Researcher: The target is an SCP2 domain-containing protein: MPDPKTDFEKNLPEKISSDPDNAKSIDAVFLFKISGDEGGTWTVNCKDDPGVKEGESGDPDCTLELTSEDWQTISDNPSSAMQLYFQGKLKVSGDAMKATKLQQLLG

The starting binder is an antibody Fv, with each chain numbered sequentially: VH: QVQLQQSGGGLVQPGGSMKIFCAASGFTPGILVYDWVRQSPEKGLEWVAEIQLGIFGTETYYAESVKGRFTITRDDSKSRMSLQMNSLRAEDTGIYYCSGREPYSDYWGQGTTVTVSS VL: DIQLTQTPLSLPVSLGDQASISCRSSQSLVFDNGVTLFHWYLQKPGQSPKLLIYKVSNRASGVPDRFSGSGSGTDFTLKISSVEAEDLGVYFCSQTYDPWTFGGGTKLEIK

Co-folded model of the target and the binder:
Amino acid sequence: MPDPKTDFEKNLPEKISSDPDNAKSIDAVFLFKISGDEGGTWTVNCKDDPGVKEGESGDPDCTLELTSEDWQTISDNPSSAMQLYFQGKLKVSGDAMKATKLQQLLG
Amino acid sequence: QVQLQQSGGGLVQPGGSMKIFCAASGFTPGILVYDWVRQSPEKGLEWVAEIQLGIFGTETYYAESVKGRFTITRDDSKSRMSLQMNSLRAEDTGIYYCSGREPYSDYWGQGTTVTVSS
Amino acid sequence: DIQLTQTPLSLPVSLGDQASISCRSSQSLVFDNGVTLFHWYLQKPGQSPKLLIYKVSNRASGVPDRFSGSGSGTDFTLKISSVEAEDLGVYFCSQTYDPWTFGGGTKLEIK
């Protein structure tokens, strides 16, 4: 998978726009804070206004914080996410159960 | 504060079956991983099974000593986790604890005794 | 599976003594990023295990500062600077680097 900037500014918006009902079925707003190379802050709306916006907007149901390297690791091997979670490298706050539905967008 | 309440257990004959339960109560931000850990005088604390709710759905893992005989499941709508134990052997005897794990904390049930004896 | 060997198996003390418990892993528990998934538990009589120290040296919530953990790689130590009656019980080391395993336990008891 490409870097976080490409994913959040191109790939995810395209995936959401091609099937907005799939995104809405997740029924959550996610805030991603990605540090490091090609990092940034993005809001992924999977609720009323499906899409991706740069920066923090709305009240996120779930916030995910990780490095760009760890984003790449999870993108290449999604099963690595739980190990990174317990290592404290993937920080999940808010409604963690909503984060488990992200495979509908990332898969 | 999360509390885990266990139920089930008791005496069963070798070759028999039993199901034990673990229910979470209190405010919880979502426990993604539950485990069963058993304790006996001979083997001490022994991990038995784990169920993860991850990005790719539910993953289950089993210790080799129970693989094929035990099945861990979770029902998140009831905040409940269970362990189905089949083909029970004397060496499965022990106190079974459920555990909910987070990166900086964990939660343990009070323990449920399973005795496999003829 | 990763073997954890605790020493001693029994540690008799007087109240107020310093106590030290060792745990050795059959392989390194350190990920490339420096994280070590090694933990200590205390089981008091009649109770379930309770997390005491996580990731080598971090005290769990409510754990007094007389407890400290240290170590790296394969060798880990739990220290209690001044033993109190409420500290009595069985201490277990544990790792979650691979399938979850536990040490054999160290019983902390009064002389």
């Amino acid at each position: 998978m490409p870097d976080p900037k490409t994913d959040f500014e191109k790939n995810l918006p395209e995936k959401i726009s091609s099937d907005p009902d799939n995104a809405k079925s997740i029924d959550a707003v996610f805030l991603f804070k990605i540090s490091g190379d090609e990092g940034g802050t993005w809001t992924v709306n999977c609720k009323d206004d499906p899409g991706v916006k740069e920066g923090e907007s709305g009240d996120p149901d779930c916030t995910l914080e990780l490095t760009s390297e760890d984003w790449q690791t999870i993108s290449d091997n999604p099963s690595s996410a739980m190990q990174l979670y317990f290592q404290g490298k993937l920080k999940v706050s808010g409604d963690a159960m909503k984060a488990t539905k992200l495979q509908q967008l990332l898969g | 504060q999360v509390q885990l309440q266990q139920s089930g257990g008791g005496l069963v004959q070798p070759g028999g079956s039993m199901k034990i339960f673990c229910a979470a109560s209190g405010f919880t931000p979502g426990i993604l991983v539950y485990d069963w850990v058993r304790q006996s005088p001979e083997k001490g604390l022994e991990w038995v099974a784990e169920i993860q709710l991850g990005i790719f759905g539910t993953e289950t893992y089993y210790a080799e000593s129970v693989k094929g005989r035990f099945t861990i499941t979770r029902d998140d709508s009831k905040s409940r986790m269970s362990l189905q134990m089949n083909s029970l052997r004397a060496e499965d005897t022990g106190i079974y604890y459920c555990s909910g794990r987070e990166p900086y904390s964990d939660y343990w049930g009070q323990g449920t005794t399973v005795t496999v004896s003829s | 599976d990763i073997q954890l060997t605790q020493t001693p198996l029994s540690l008799p003390v007087s109240l107020g003594d310093q106590a030290s418990i060792s745990c050795r892993s059959s392989q390194s528990l350190v990920f490339d990023n420096g994280v070590t998934l090694f933990h200590w538990y205390l089981q008091k009589p009649g109770q379930s295990p309770k997390l005491l120290i996580y990731k080598v040296s971090n005290r769990a919530s409510g754990v007094p500062d007389r407890f400290s953990g240290s170590g790296s790689g394969t060798d880990f130590t739990l220290k209690i600077s001044s033993v109190e009656a409420e500290d009595l019980g069985v201490y277990f080391c544990s790792q979650t680097y691979d399938p979850w395993t536990f040490g054999g336990g160290t019983k902390l008891e009064i002389k």

Modeller: All the complexes here are modelled and all the binding outcomes are predictions, not measurements.

Researcher: Does heavy G54N cost us anything in binding to the target?

Modeller: No, predicted binding holds. In CDR-H2, glycine only grazes target M82 and T100, and asparagine adds just a brush with target S79. The side chain seems tolerated without being useful, so the starting design stays.

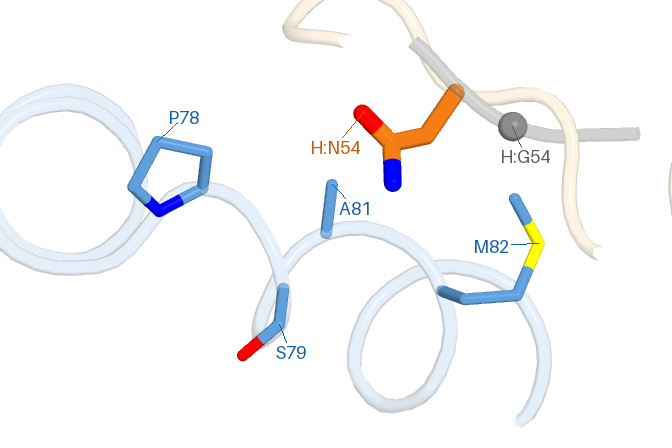
Heavy G54N near target P78, S79, A81 and M82, with the old residue gray, the new one orange and the target blue. In every panel, a dashed line is a polar contact in that particular model; only those that persist from model to model count as bonds in the text.

Researcher: Suppose heavy P29N+V33P were introduced. What would happen to binding?

Modeller: It would probably weaken, so the pair is dropped. In CDR-H1, position 29 loses its backbone hydrogen bond with target A96. Proline at 33 keeps valine's contacts with target M82 and F86, but heavy L32 loses target Y85 and A96, and heavy L53 loses target M97. Relocating a rigid proline may reshape the loop.

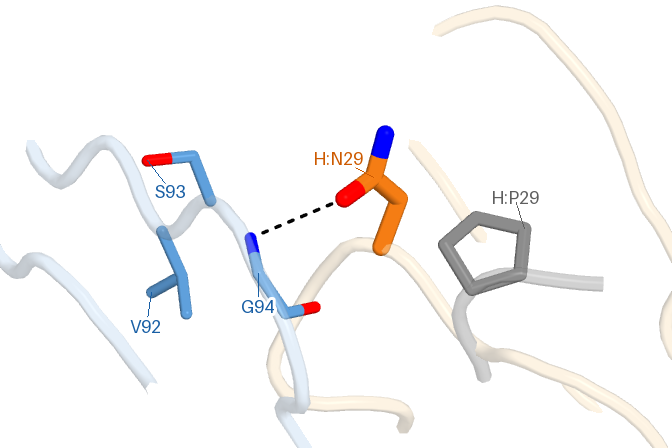
Heavy P29N near target V92, S93 and G94.

Researcher: Is the heavy L32V candidate worse at binding than the best design so far?

Modeller: No, it is predicted to be equivalent, and leucine stays. Leucine rests against target M82, Y85, A96 and M97, whereas the shorter valine just reaches M97. New hydrogen bonds may compensate, from heavy I55 and light K55 to the backbones of target Q103 and F86, respectively.

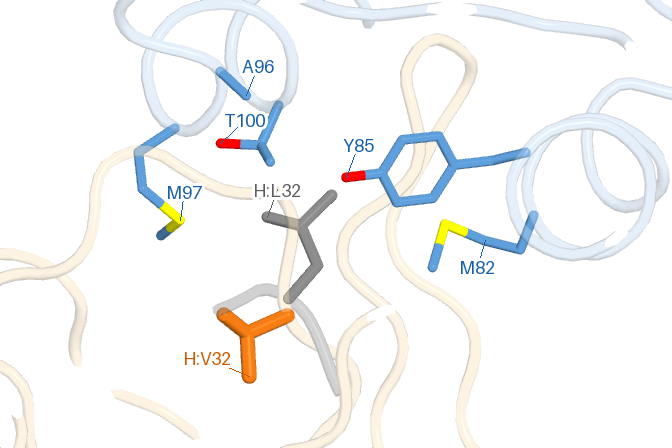
Heavy L32V among target M82, Y85, A96, M97 and T100.

Researcher: Predict the outcome of heavy P29N+F56R on complex formation.

Modeller: It is predicted to be favoured, and both substitutions carry forward. Heavy N29 trades proline's backbone bond with target A96 for a hydrogen bond to the target G94 backbone, and lies against G94 and D95. An amide plausibly suits that polar backbone. Heavy R56 gives up phenylalanine's packing with target P78 and Q103 and only skims S79. Packing is lost elsewhere too, so the contacts do not fully explain the gain.

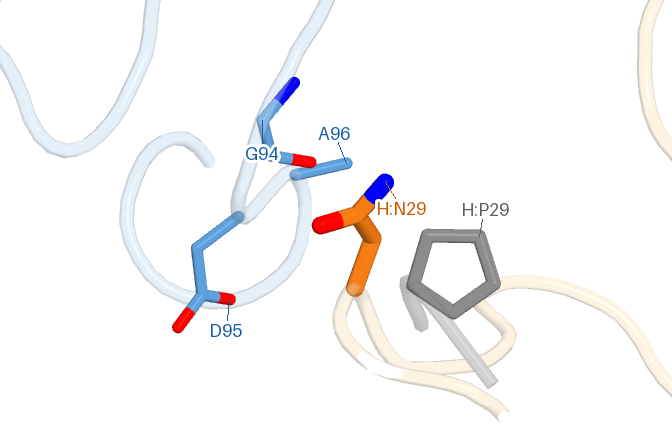
Heavy P29N beside target G94, D95 and A96.

Researcher: Up, down, or flat: how does heavy L32K+G54A affect binding?

Modeller: Sharply down in the prediction, with no reliable pose. Heavy L32 normally meets target Y85, A96 and M97, while heavy G54 grazes target M82 and T100. Burying a charge in that nonpolar patch could be costly, though alanine may contribute.

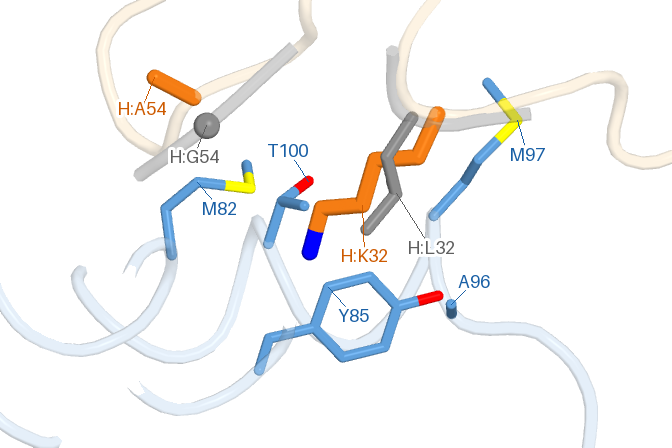
Heavy L32K+G54A overlaid on the earlier pose, with target M82, Y85, A96, M97 and T100.

Researcher: True or false: heavy L32M + light V35N would favour binding over the best design so far.

Modeller: False; predicted binding is far worse, and the binder's placement is uncertain. A flexible methionine replaces the leucine against target Y85, A96 and M97, and a polar amide replaces the CDR-L1 valine against target Q87. Either could loosen the fit.

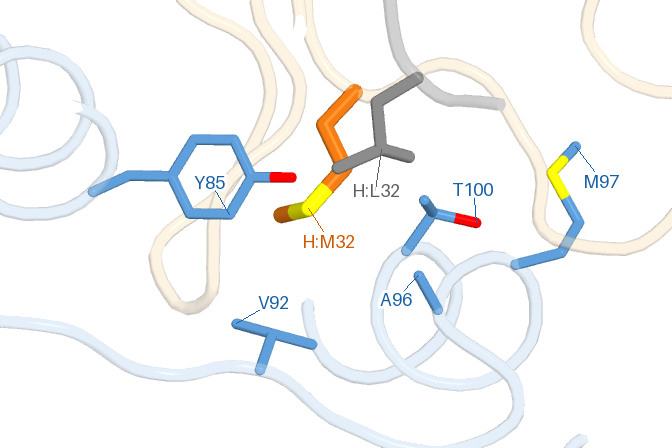
Heavy L32M near target Y85, V92, A96, M97 and T100.

Researcher: Does heavy N29L+P103I cost us any binding?

Modeller: Yes, a large loss is predicted, and no dependable complex emerges. Leucine lacks asparagine's amide for bonding to target G94, and isoleucine removes the CDR-H3 proline ring lying against target Y85 and F86. Their effects cannot be separated.

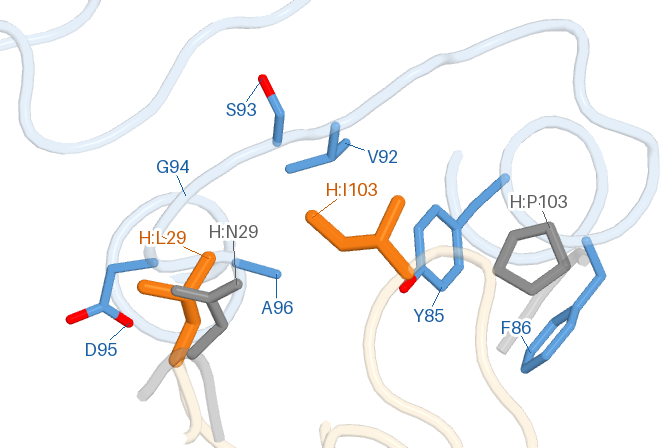
Heavy N29L+P103I overlaid on the earlier pose, with target Y85, F86 and V92 through A96.

Researcher: Suppose heavy L32F+P103Y were introduced. What would happen?

Modeller: Binding would probably weaken greatly, and the new contacts are too uncertain to describe. Both original residues press against target Y85, so the larger aromatic rings may crowd it.

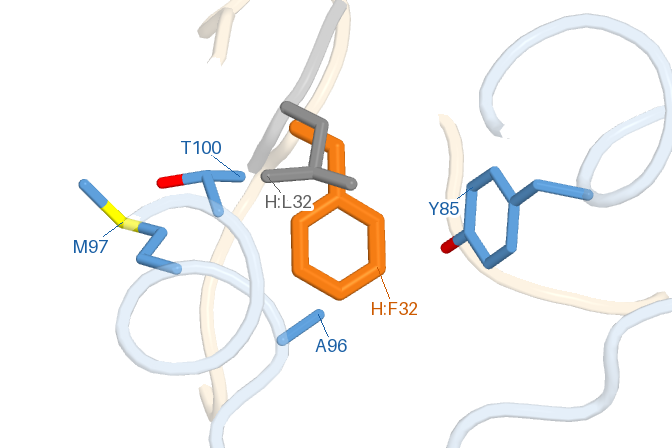
Heavy L32F overlaid on the earlier pose, with target Y85, A96, M97 and T100.

Researcher: Is the light F31Y candidate worse than the best design so far?

Modeller: Yes, it is predicted to bind worse. Either ring in CDR-L1 sits against target Q83, while heavy N29 loses its packing with target D95. The local contacts do not explain why the added hydroxyl hurts.

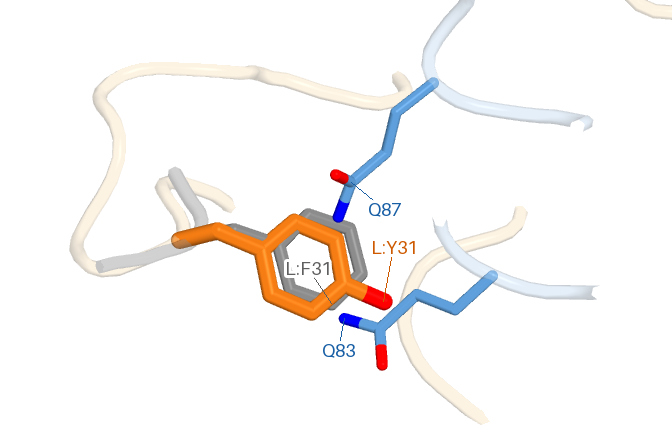
Light F31Y beside target Q83 and Q87.

Researcher: Predict the effect of heavy G54S + light K55N on complex formation.

Modeller: It is predicted to be disfavoured, leaving heavy P29N+F56R the best design so far. Serine, like glycine, only brushes target M82 and T100. The CDR-L2 lysine's hydrogen bond to the target Q87 backbone disappears, perhaps because asparagine is too short. Heavy V33 also loses target M82, so either substitution could be responsible.

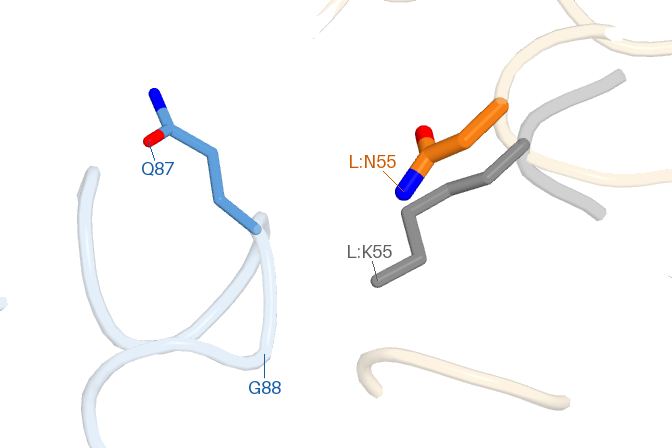
Light K55N near target Q87 and G88.

Researcher: Up, down, or flat for heavy G57I?

Modeller: Up, by prediction, and it is kept. Glycine has no stable contact, whereas isoleucine gives CDR-H2 a nonpolar surface against target P78, a likely source of the gain. Contacts also shift elsewhere: heavy L32 exchanges target M97 for M82, heavy L53 regains target T100, and heavy N29 forms a backbone bond with target A96.

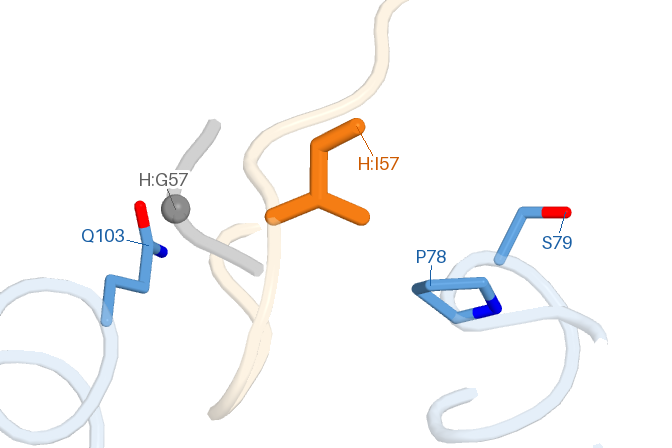
Heavy G57I near target P78, S79 and Q103, with the old binder overlaid on the new pose.

Researcher: True or false: heavy V33I+I55T would favour binding.

Modeller: False; it is predicted to disfavour binding. Heavy I33 keeps target F86 but loses M82. Heavy I55 packs with target L64 and A99 and bonds backbone to backbone with Q103, whereas threonine merely rests against Q103. Heavy G54 loses its bond to that glutamine too. The smaller, more polar threonine may seat CDR-H2 less well, but it is not tested alone.

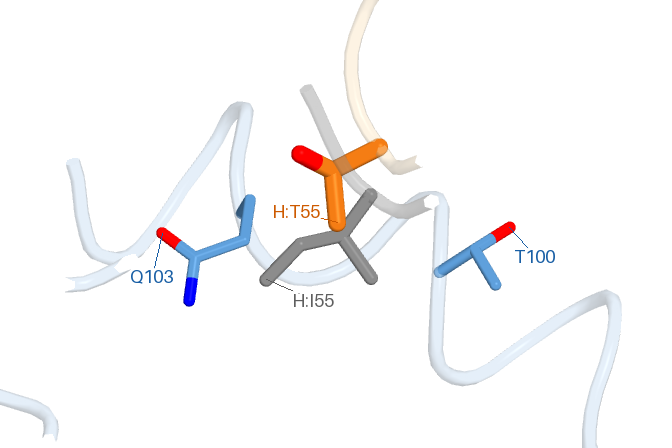
Heavy I55T near target T100 and Q103, with the old binder overlaid on the new pose.

Researcher: Does heavy I31F + light P99D cost us anything?

Modeller: No, it gains predicted binding, and both carry forward. Heavy position 31 only skims target M97 before and after, and light position 99, in CDR-L3, has no lasting contact either way. Heavy I55 moves from target L64 to I74, while some other contacts lapse. Nothing here clearly explains the gain, which may be indirect.

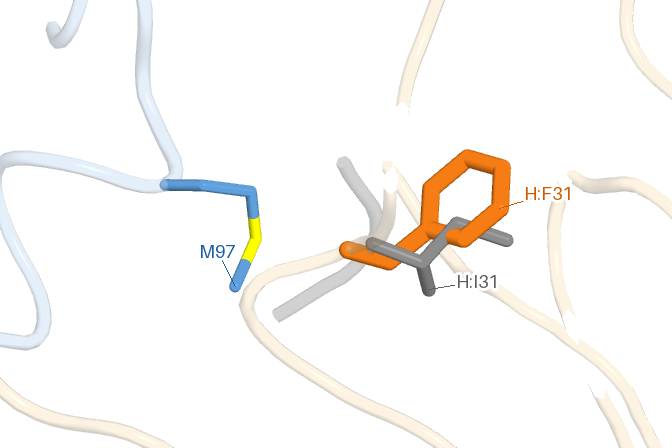
Heavy I31F beside target M97.

Researcher: Suppose heavy I57G + light N33D were introduced. What would happen?

Modeller: Binding would probably become far weaker. Light D33 turns a glancing contact into a salt bridge with target K89, but heavy G57 gives up target P78. Heavy G54 and I55 also lose their backbone bonds to target Q103. The new charge pair apparently cannot offset a loosened CDR-H2.

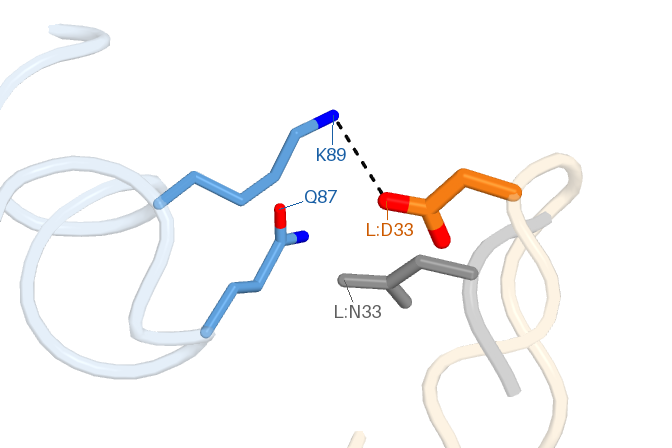
Light N33D near target Q87 and K89.

Researcher: In this background, is heavy L32V worse than the best design so far?

Modeller: No, predicted binding is again equivalent, and leucine stays. Valine keeps target M82 and A96 and trades Y85 for M97 and T100, while light D32 gains a salt bridge with target K89. The patch seems to accept either branched aliphatic side chain.

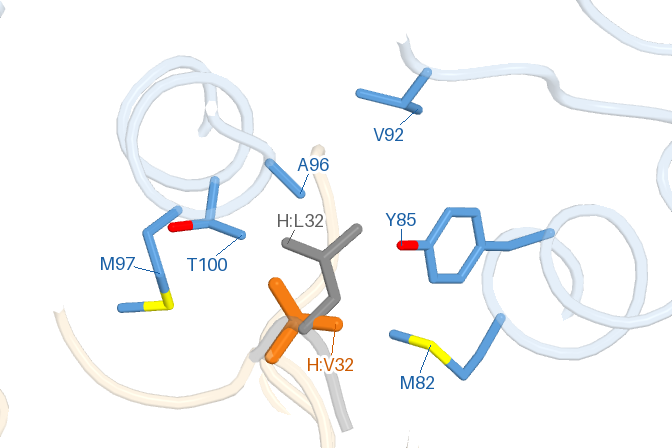
Heavy L32V among target M82, Y85, V92, A96, M97 and T100.

Researcher: Predict the outcome of heavy G30I + light Y97L.

Modeller: Complex formation is predicted to be strongly disfavoured. Heavy I30 packs with target M97, which glycine only grazes, and light L97 brushes target Q83 where tyrosine has no steady contact. Despite other added contacts, heavy I55 loses target I74 and light K55 loses its bond to the target F86 backbone. Glycine's flexibility or tyrosine's bulk may support the loop shapes.

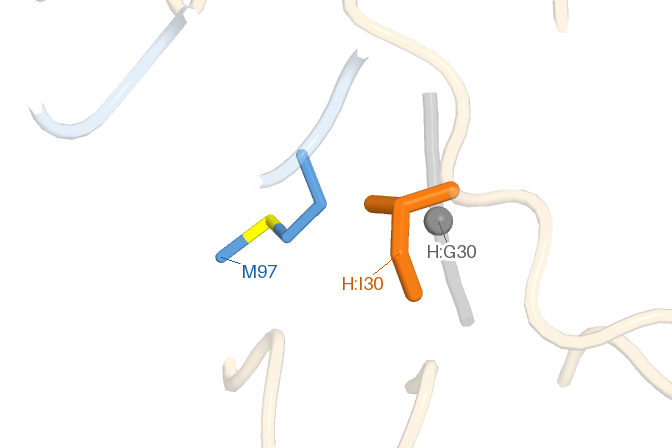
Heavy G30I beside target M97.

Researcher: Which design is best overall?

Modeller: The one carrying heavy P29N+I31F+F56R+G57I + light P99D, which has a confidently modelled interface and far better predicted binding than the start: VH: QVQLQQSGGGLVQPGGSMKIFCAASGFTNGFLVYDWVRQSPEKGLEWVAEIQLGIRITETYYAESVKGRFTITRDDSKSRMSLQMNSLRAEDTGIYYCSGREPYSDYWGQGTTVTVSS VL: DIQLTQTPLSLPVSLGDQASISCRSSQSLVFDNGVTLFHWYLQKPGQSPKLLIYKVSNRASGVPDRFSGSGSGTDFTLKISSVEAEDLGVYFCSQTYDDWTFGGGTKLEIK

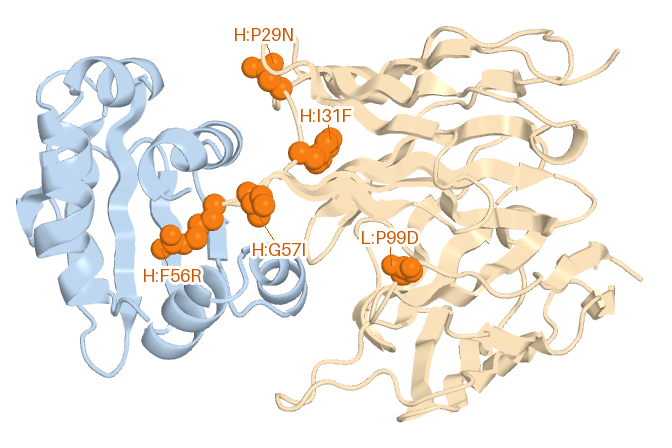
The final complex, with the target pale blue, the binder pale orange and the side chains that differ from the start as orange spheres.

Researcher: What does this target want from a binder?

Modeller: The predictions favour compact nonpolar side chains against the target helix bearing M82, Y85 and F86: leucine or valine at heavy 32, with heavy V33 and P103. Heavy Q52 and R101 and light L37 add packing there, light F31 covers target Q83 and Q87, and the long light K55 reaches the target F86 backbone.

They also favour a closely seated CDR-H2. Heavy I55 and I57 supply aliphatic packing against target I74 and P78, while heavy T58 and the backbones of heavy G54 and I55 hydrogen-bond to target Q103. Heavy R56, initially almost out of contact, ends up bonding to target S75 and the L106 backbone, and heavy E59 bonds to target S79.

They disfavour tyrosine at light 31. On the weaker evidence of paired substitutions, they also disfavour charged, longer or aromatic residues at heavy 32, bulkier ones at heavy 30 and 103, and shorter polar ones at heavy 55 and light 55. An added contact does not guarantee better predicted binding when existing ones are disturbed.